User: How does a nanobody grip a surface where greasy side chains sit among charges of both signs? The target is a PilZ domain-containing protein from Acidobacteriaceae.

Target sequence: MQKFEYRSPRFPVDLPVHLTVQSATVTGRCREISKEGMKLELPKPMAAGSRGTVSMIYQDQTLEVSVRVAHAGNMHGLKFLYESDKERLAVARLVSALATPQNRLGPVLLS

Starting nanobody, numbered sequentially: DVQLVESGGGLVQPGGSLRLSCAASESNFSRYAMAWYRQGPGEQRELVAVIFSSGLIHYADSVKGRFTISRDNAKNMVYLLMSNLRPEDTAVYYCNRNSGDPWGQGTQVTVSS

A model of the two together, with the target as the first chain:
């Protein structure tokens, strides 16, 4: 029997992001985001299993959320840990803003 | 539930300064990003500044170089120092941890000659 897993919608983005692990912060780019997590380009590799906090902004929506590095490589896959209802709500609001087709200049303005 | 109380607003002439304060009722304030928003007459609420738990800061383009956000985690306080105020800065100013928290009553800032 094939394993079949439904995944939440994934949004390609190009947004600056800060990842803080053990009080050290690196700046990278978020390339994809969903309700489950994100894909980051980071300047240095991070070990899978590392825990930290991601900070970013999109259209006045602030996001600060606990994460775990699920996959390491050229593109890091991070999973949201959802340690509070505030984190769930923040992600939900950001994802909802990304799903709304309300760009006066179109999708290429997202940077 | 966290209660956030804004204060320090008032009437000021263009070019003047004000310092807004945001007091939190919860002691573990340092774990959260804190932001200032504003809403002018007939306008949508907009982000002014955010200070993340890491200490990283972001400003809206309209206030860069004029406003300074800071926090005092020992006192559970967030501040917005507003300098060189302009009439277009007239708004009710709110502090909030995230756009999902209930909004407080805010503090009115009026810049008028």
């Amino acid at each position: 029997m094939q394993k079949f897993e439904y995944r939440s919608p994934r949004f390609p983005v190009d947004l600056p992001v800060h990842l803080t692990v053990q009080s050290a912060t690196v700046t990278g780019r978020c390339r994809e985001i969903s309700k489950e997590g994100m894909k980051l380009e980071l300047p240095k590799p991070m070990a899978a299993g590392s825990r930290g906090t991601v900070s970013m902004i999109y259209q006045d929506q602030t996001l600060e959320v606990s994460v775990r590095v699920a996959h390491a490589g050229n593109m890091h896959g991070l999973k949201f840990l959802y340690e509070s209802d505030k984190e769930r709500l923040a992600v939900a609001r950001l994802v909802s803003a990304l799903a709304t087709p309300q760009n006066r200049l179109g999708p290429v303005l997202l940077s | 539930d966290v209660q956030l109380v804004e204060s320090g607003g008032g009437l000021v002439q263009p070019g003047g300064s004000l310092r807004l304060s945001c007091a939190a009722s919860e002691s573990n304030f340092s774990r959260y990003a804190m932001a200032w928003y504003r809403q002018g007459p007939g306008e949508q609420r907009e982000l002014v500044a955010v200070i993340f738990s890491s200490g990283l800061i972001h400003y809206a383009d309209s206030v860069k170089g004029r406003f300074t956000i800071s926090r005092d985690n020992a006192k559970n306080m967030v501040y917005l120092l507003m300098s060189n105020l302009r009439p277009e800065d007239t708004a009710v100013y709110y502090c909030n941890r995230n756009s999902g928290d209930p909004w407080g009553q805010g503090t009115q800032v009026t810049v008028s000659s």

Reply: It has to cover nonpolar patches while leaving polar groups a partner or access to water. The structures and effects here all come from computer prediction, with nothing measured in a lab.

Initially, the nanobody's CDR2 lies against the target's strands, with binder F52 on target S55, I57 and E64. Binder A33 and S53 hydrogen-bond to E64, while CDR3 reaches a helix at target K86. Each trial mutates the nanobody and is compared with the reference, the best design so far.

User: What does Y32N+V50A+F52Y do?

Reply: The predicted effect is strongly negative, with no reliable binding pose. In CDR1, Y32 only grazes target E64. Alanine shortens V50, which rests on target T62, and tyrosine adds a hydroxyl to the F52 ring. Either could disturb the fit, but their effects cannot be separated.

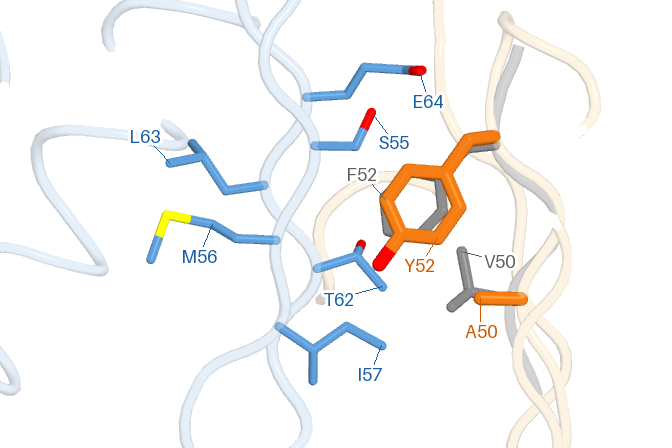
F52Y and V50A near target S55, I57, T62 and E64, with old side chains gray, new ones orange and target residues blue. Dashes in these pictures mark polar contacts in a single prediction; a bond that most other predictions lack is treated as absent in the text.

User: And S53A+S99R+D101V?

Reply: This has a large negative predicted effect, and the model finds no convincing complex. Alanine lacks the hydroxyl that S53 offers target E64. In CDR3, valine cannot keep D101's salt bridge to target K86, and arginine puts a positive charge where S99 skims target Q61 and R93.

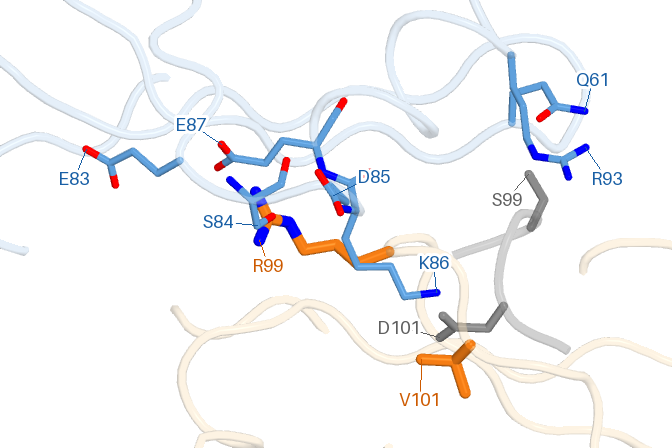
S99R and D101V overlaid on the earlier pose, near target Q61, K86 and R93.

User: What about F52R+S99G?

Reply: The prediction is sharply negative, and the pose is uncertain. Arginine might seem a partner for target E64, but it replaces a ring that also covers S55 and I57. Glycine may loosen CDR3 as well.

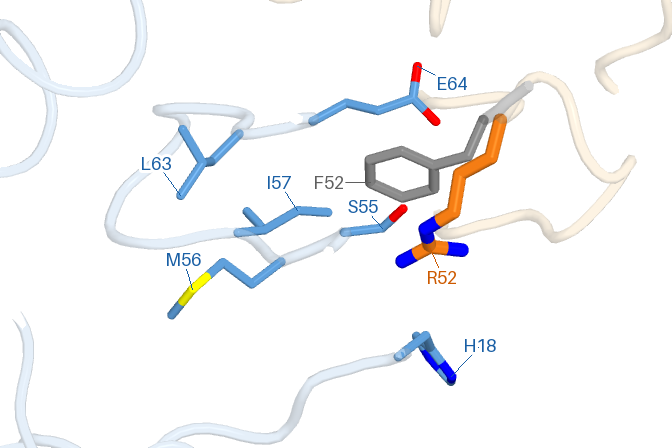
F52R overlaid on the earlier pose, near target S55, I57 and E64.

User: How does A33G+D101V fare?

Reply: The predicted effect is neutral, so the reference stays. Glycine keeps the hydrogen bond to target E64, which uses the backbone. V101 gives up the salt bridge and finds no lasting contact, suggesting that this charge pair is dispensable here.

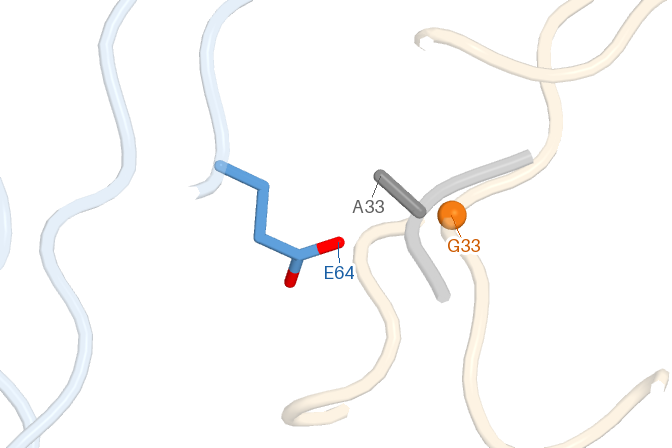
A33G beside target E64.

User: What happens with L56I+N98D?

Reply: The predicted effect is positive, and this becomes the reference. Isoleucine sits against target H18, as leucine does. N98 only brushes the target, whereas D98 rests on T62 and hydrogen-bonds to the backbone of E64. That bond may outweigh having two acids close together, though L56I could also contribute.

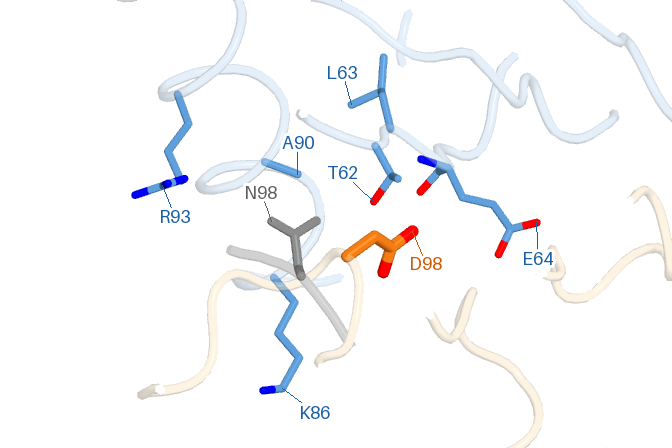
N98D near target T62, E64, K86 and R93.

User: Next, F52L+D101S?

Reply: It is heavily negative in the prediction, leaving no trustworthy pose. Leucine stays hydrophobic but lacks the flat face that F52 lays across the target strands. Serine removes the salt bridge to target K86; since that loss is tolerated earlier, the ring is the likelier cause.

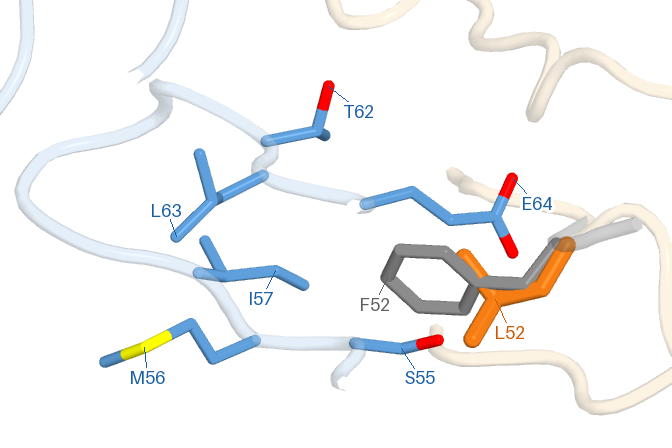
F52L overlaid on the earlier pose, near target S55, I57 and E64.

User: And F52Y+I56L+R97G?

Reply: The predicted effect is negative. Tyrosine keeps target S55 and E64 but loses I57, while L56 touches target H18 and T25. Glycine removes the positive charge near target K86 and hardly reaches T62. Binder D98 gains a salt bridge to target R93 as D101 loses its own to K86. Relieving a likely repulsion is not enough in this combination.

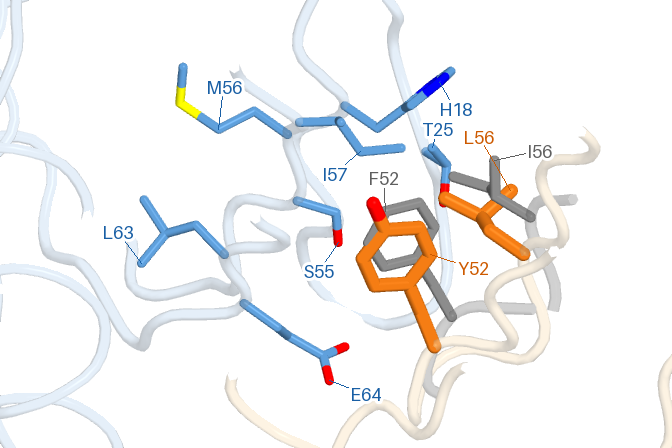
F52Y and I56L near target H18, T25, S55, I57 and E64.

User: What comes of A33L+F52I+D101S?

Reply: A large negative effect is predicted, without a dependable pose. Leucine adds bulk where A33 meets target E64, branched isoleucine replaces the F52 ring, and serine drops the pairing with target K86. The missing ring is again a suspect, though not the only one.

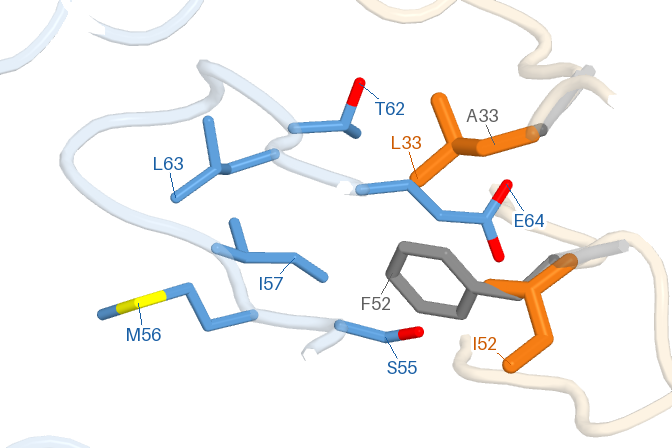
F52I and A33L overlaid on the earlier pose, near target I57, T62 and E64.

User: How about S53N+D98T?

Reply: Here the predicted effect is negative. N53 keeps the backbone hydrogen bond to target E64 but loses the one from serine's side chain. T98 only skims target T62 and K86, without aspartate's bond to the E64 backbone. Both losses plausibly loosen the hold on that strand.

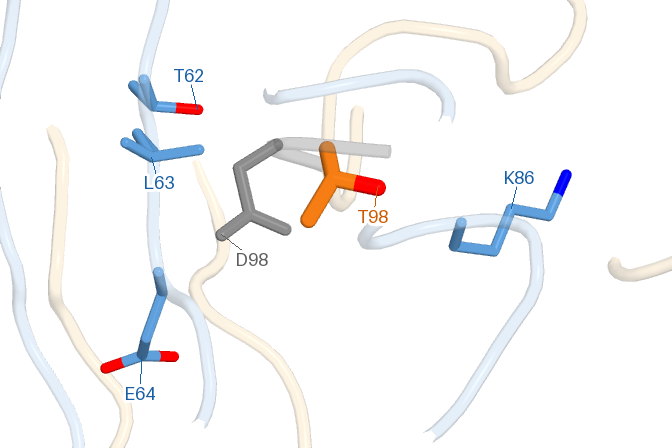
D98T near target T62, E64 and K86.

User: What does I56P+S99A give?

Reply: It gives a positive predicted effect and is carried forward. Proline still meets target H18, while A99 trades serine's contact with target K86 for a faint one with L89. Binder S54 now touches target T53 and hydrogen-bonds to S55 and E64, perhaps because proline reshapes CDR2. Meanwhile, binder A33 loses its bond to E64, framework L47 leaves target T62, and binder R97 moves away from K86.

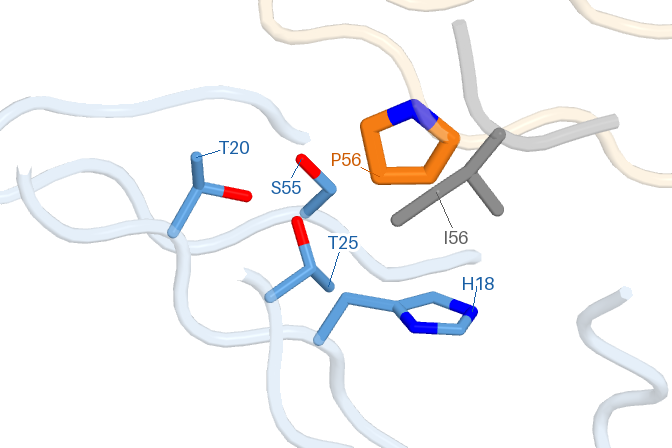
I56P near target H18, T20, T25 and S55.

User: And Y32Q+I57F?

Reply: The predicted effect is strongly negative, and no pose is well supported. Glutamine replaces a ring that now leans on target K86. The binder's I57, in CDR2, has no persistent target contact, so the contacts do not reveal what phenylalanine does there.

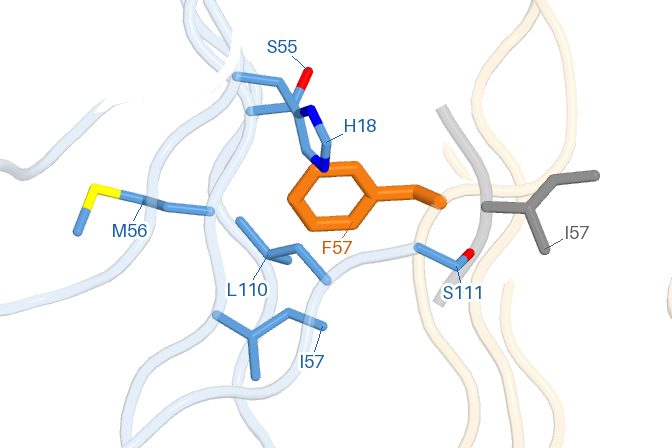
Binder I57F overlaid on the earlier pose, near target H18, S55 and I57.

User: What about Y32H+A33L+G100F?

Reply: Together they have a positive predicted effect and make the new reference. G100 scarcely reaches target R93, but F100 lies against L89, A90 and R93, where a ring can cover nonpolar helix surface and arginine's hydrocarbon stem. L33 settles on target T62, and L47 returns there. H32 has only a light touch on target K86 and E64, and binder Y37 loses a bond to the target D60 backbone. The added packing probably helps, though no mutation is tested alone.

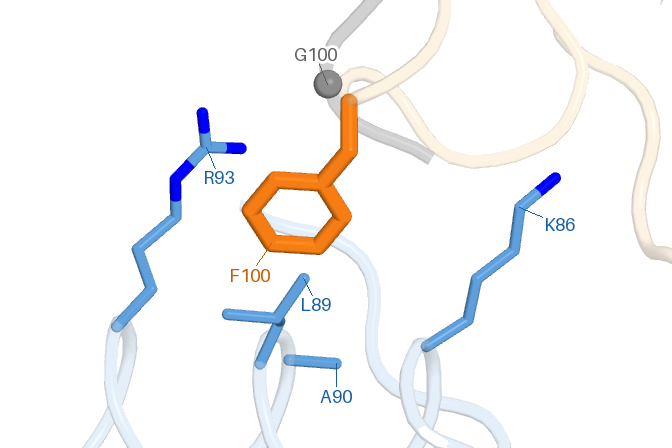
G100F near target K86, L89, A90 and R93.

User: How does F52M+R97K do?

Reply: The prediction is steeply negative, with no credible pose. Lysine keeps the positive charge that R97 again holds near target K86. Methionine swaps a rigid ring for a flexible chain, which may cover the target strands less well.

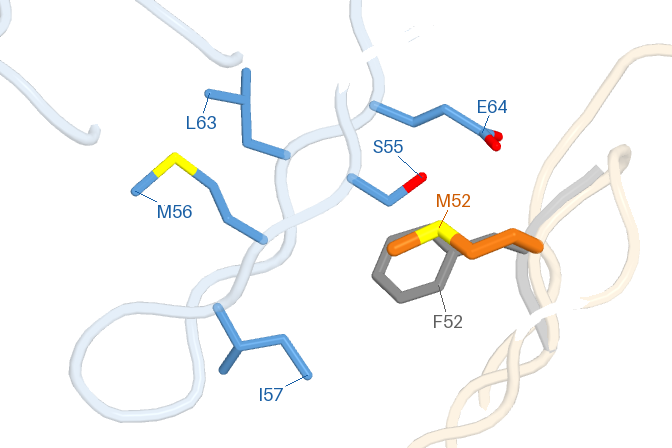
F52M overlaid on the earlier pose, near target S55, I57 and E64.

User: And L33K+V50N?

Reply: Its predicted effect is strongly negative, and the placement becomes unreliable. L33 and V50 both press on target T62. Charged and polar replacements would probably pay to shed water there, even with target E64 near the lysine.

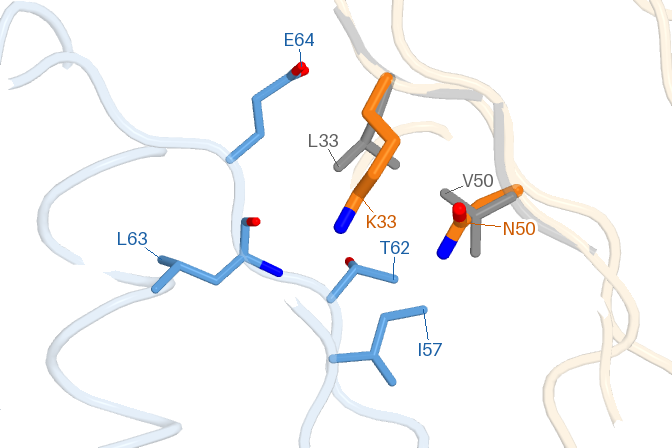
L33K and V50N overlaid on the earlier pose, near target I57, T62 and E64.

User: What follows from P56I+D101A?

Reply: A large negative effect is predicted. I56 touches target H18 and T25, but binder S54 loses its contacts with T53, S55 and E64. Alanine gives up the salt bridge to target K86 and makes no stable contact. Binder L33 gains packing and a backbone bond to E64, apparently too little compensation.

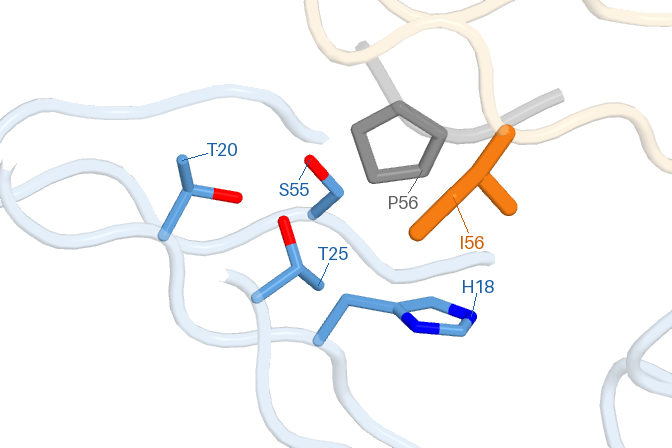
P56I near target H18, T20, T25 and S55.

User: And P56I+A99K+D101Q?

Reply: The predicted effect is positive, making this the reference. I56 keeps target H18. K99 lightly reaches target D60 and Q61 as well as R93, and Q101 just brushes K86 without a salt bridge. Binder L33 shifts from target T62 to E64, D98 hydrogen-bonds to T62, and L47 loses target I57 and its bond to D60. The previous trial shares P56I, so the difference lies with K99, Q101 or both, although their slight contacts do not explain it.

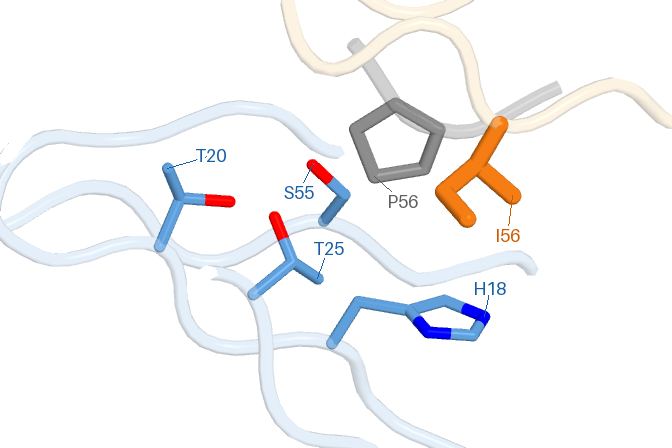
P56I in this variant, near target H18, T20, T25 and S55.

User: Which design is best overall?

Reply: That last one, carrying Y32H+A33L+L56I+N98D+S99K+G100F+D101Q relative to the start. The combined predicted effect is strongly positive, and the modelled interface is confident.

Final nanobody: DVQLVESGGGLVQPGGSLRLSCAASESNFSRHLMAWYRQGPGEQRELVAVIFSSGIIHYADSVKGRFTISRDNAKNMVYLLMSNLRPEDTAVYYCNRDKFQPWGQGTQVTVSS

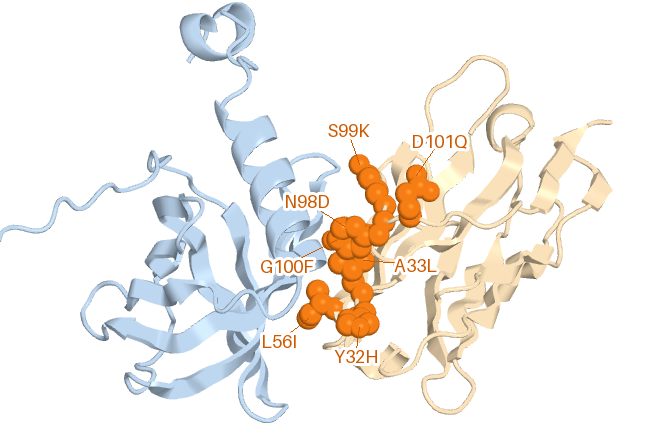
The whole final complex, target pale blue and binder pale orange, with side chains that differ from the start as orange spheres.

User: So what does this target want from a binder?

Reply: The predictions favor a hold on both the strands and the helix. Target E64 takes hydrogen bonds from the backbones of binder L33 and S53 and from the serine hydroxyl. Binder F52 covers target S55 and E64, and every variant replacing it fares worse, though always alongside other mutations. Nonpolar V50 and I56 suit target T62 and H18, while binder H58 and L47 rest on target I57 and D60.

In CDR3, they favor aspartate at 98, bonding to target T62 and R93, and a large ring at 100 against target K86, L89 and R93. A salt bridge from 101 appears optional, although that position's tolerance depends on the accompanying mutations.

They argue against replacing F52, losing the S53 hydroxyl, or making the side chains at 33 and 50 polar together.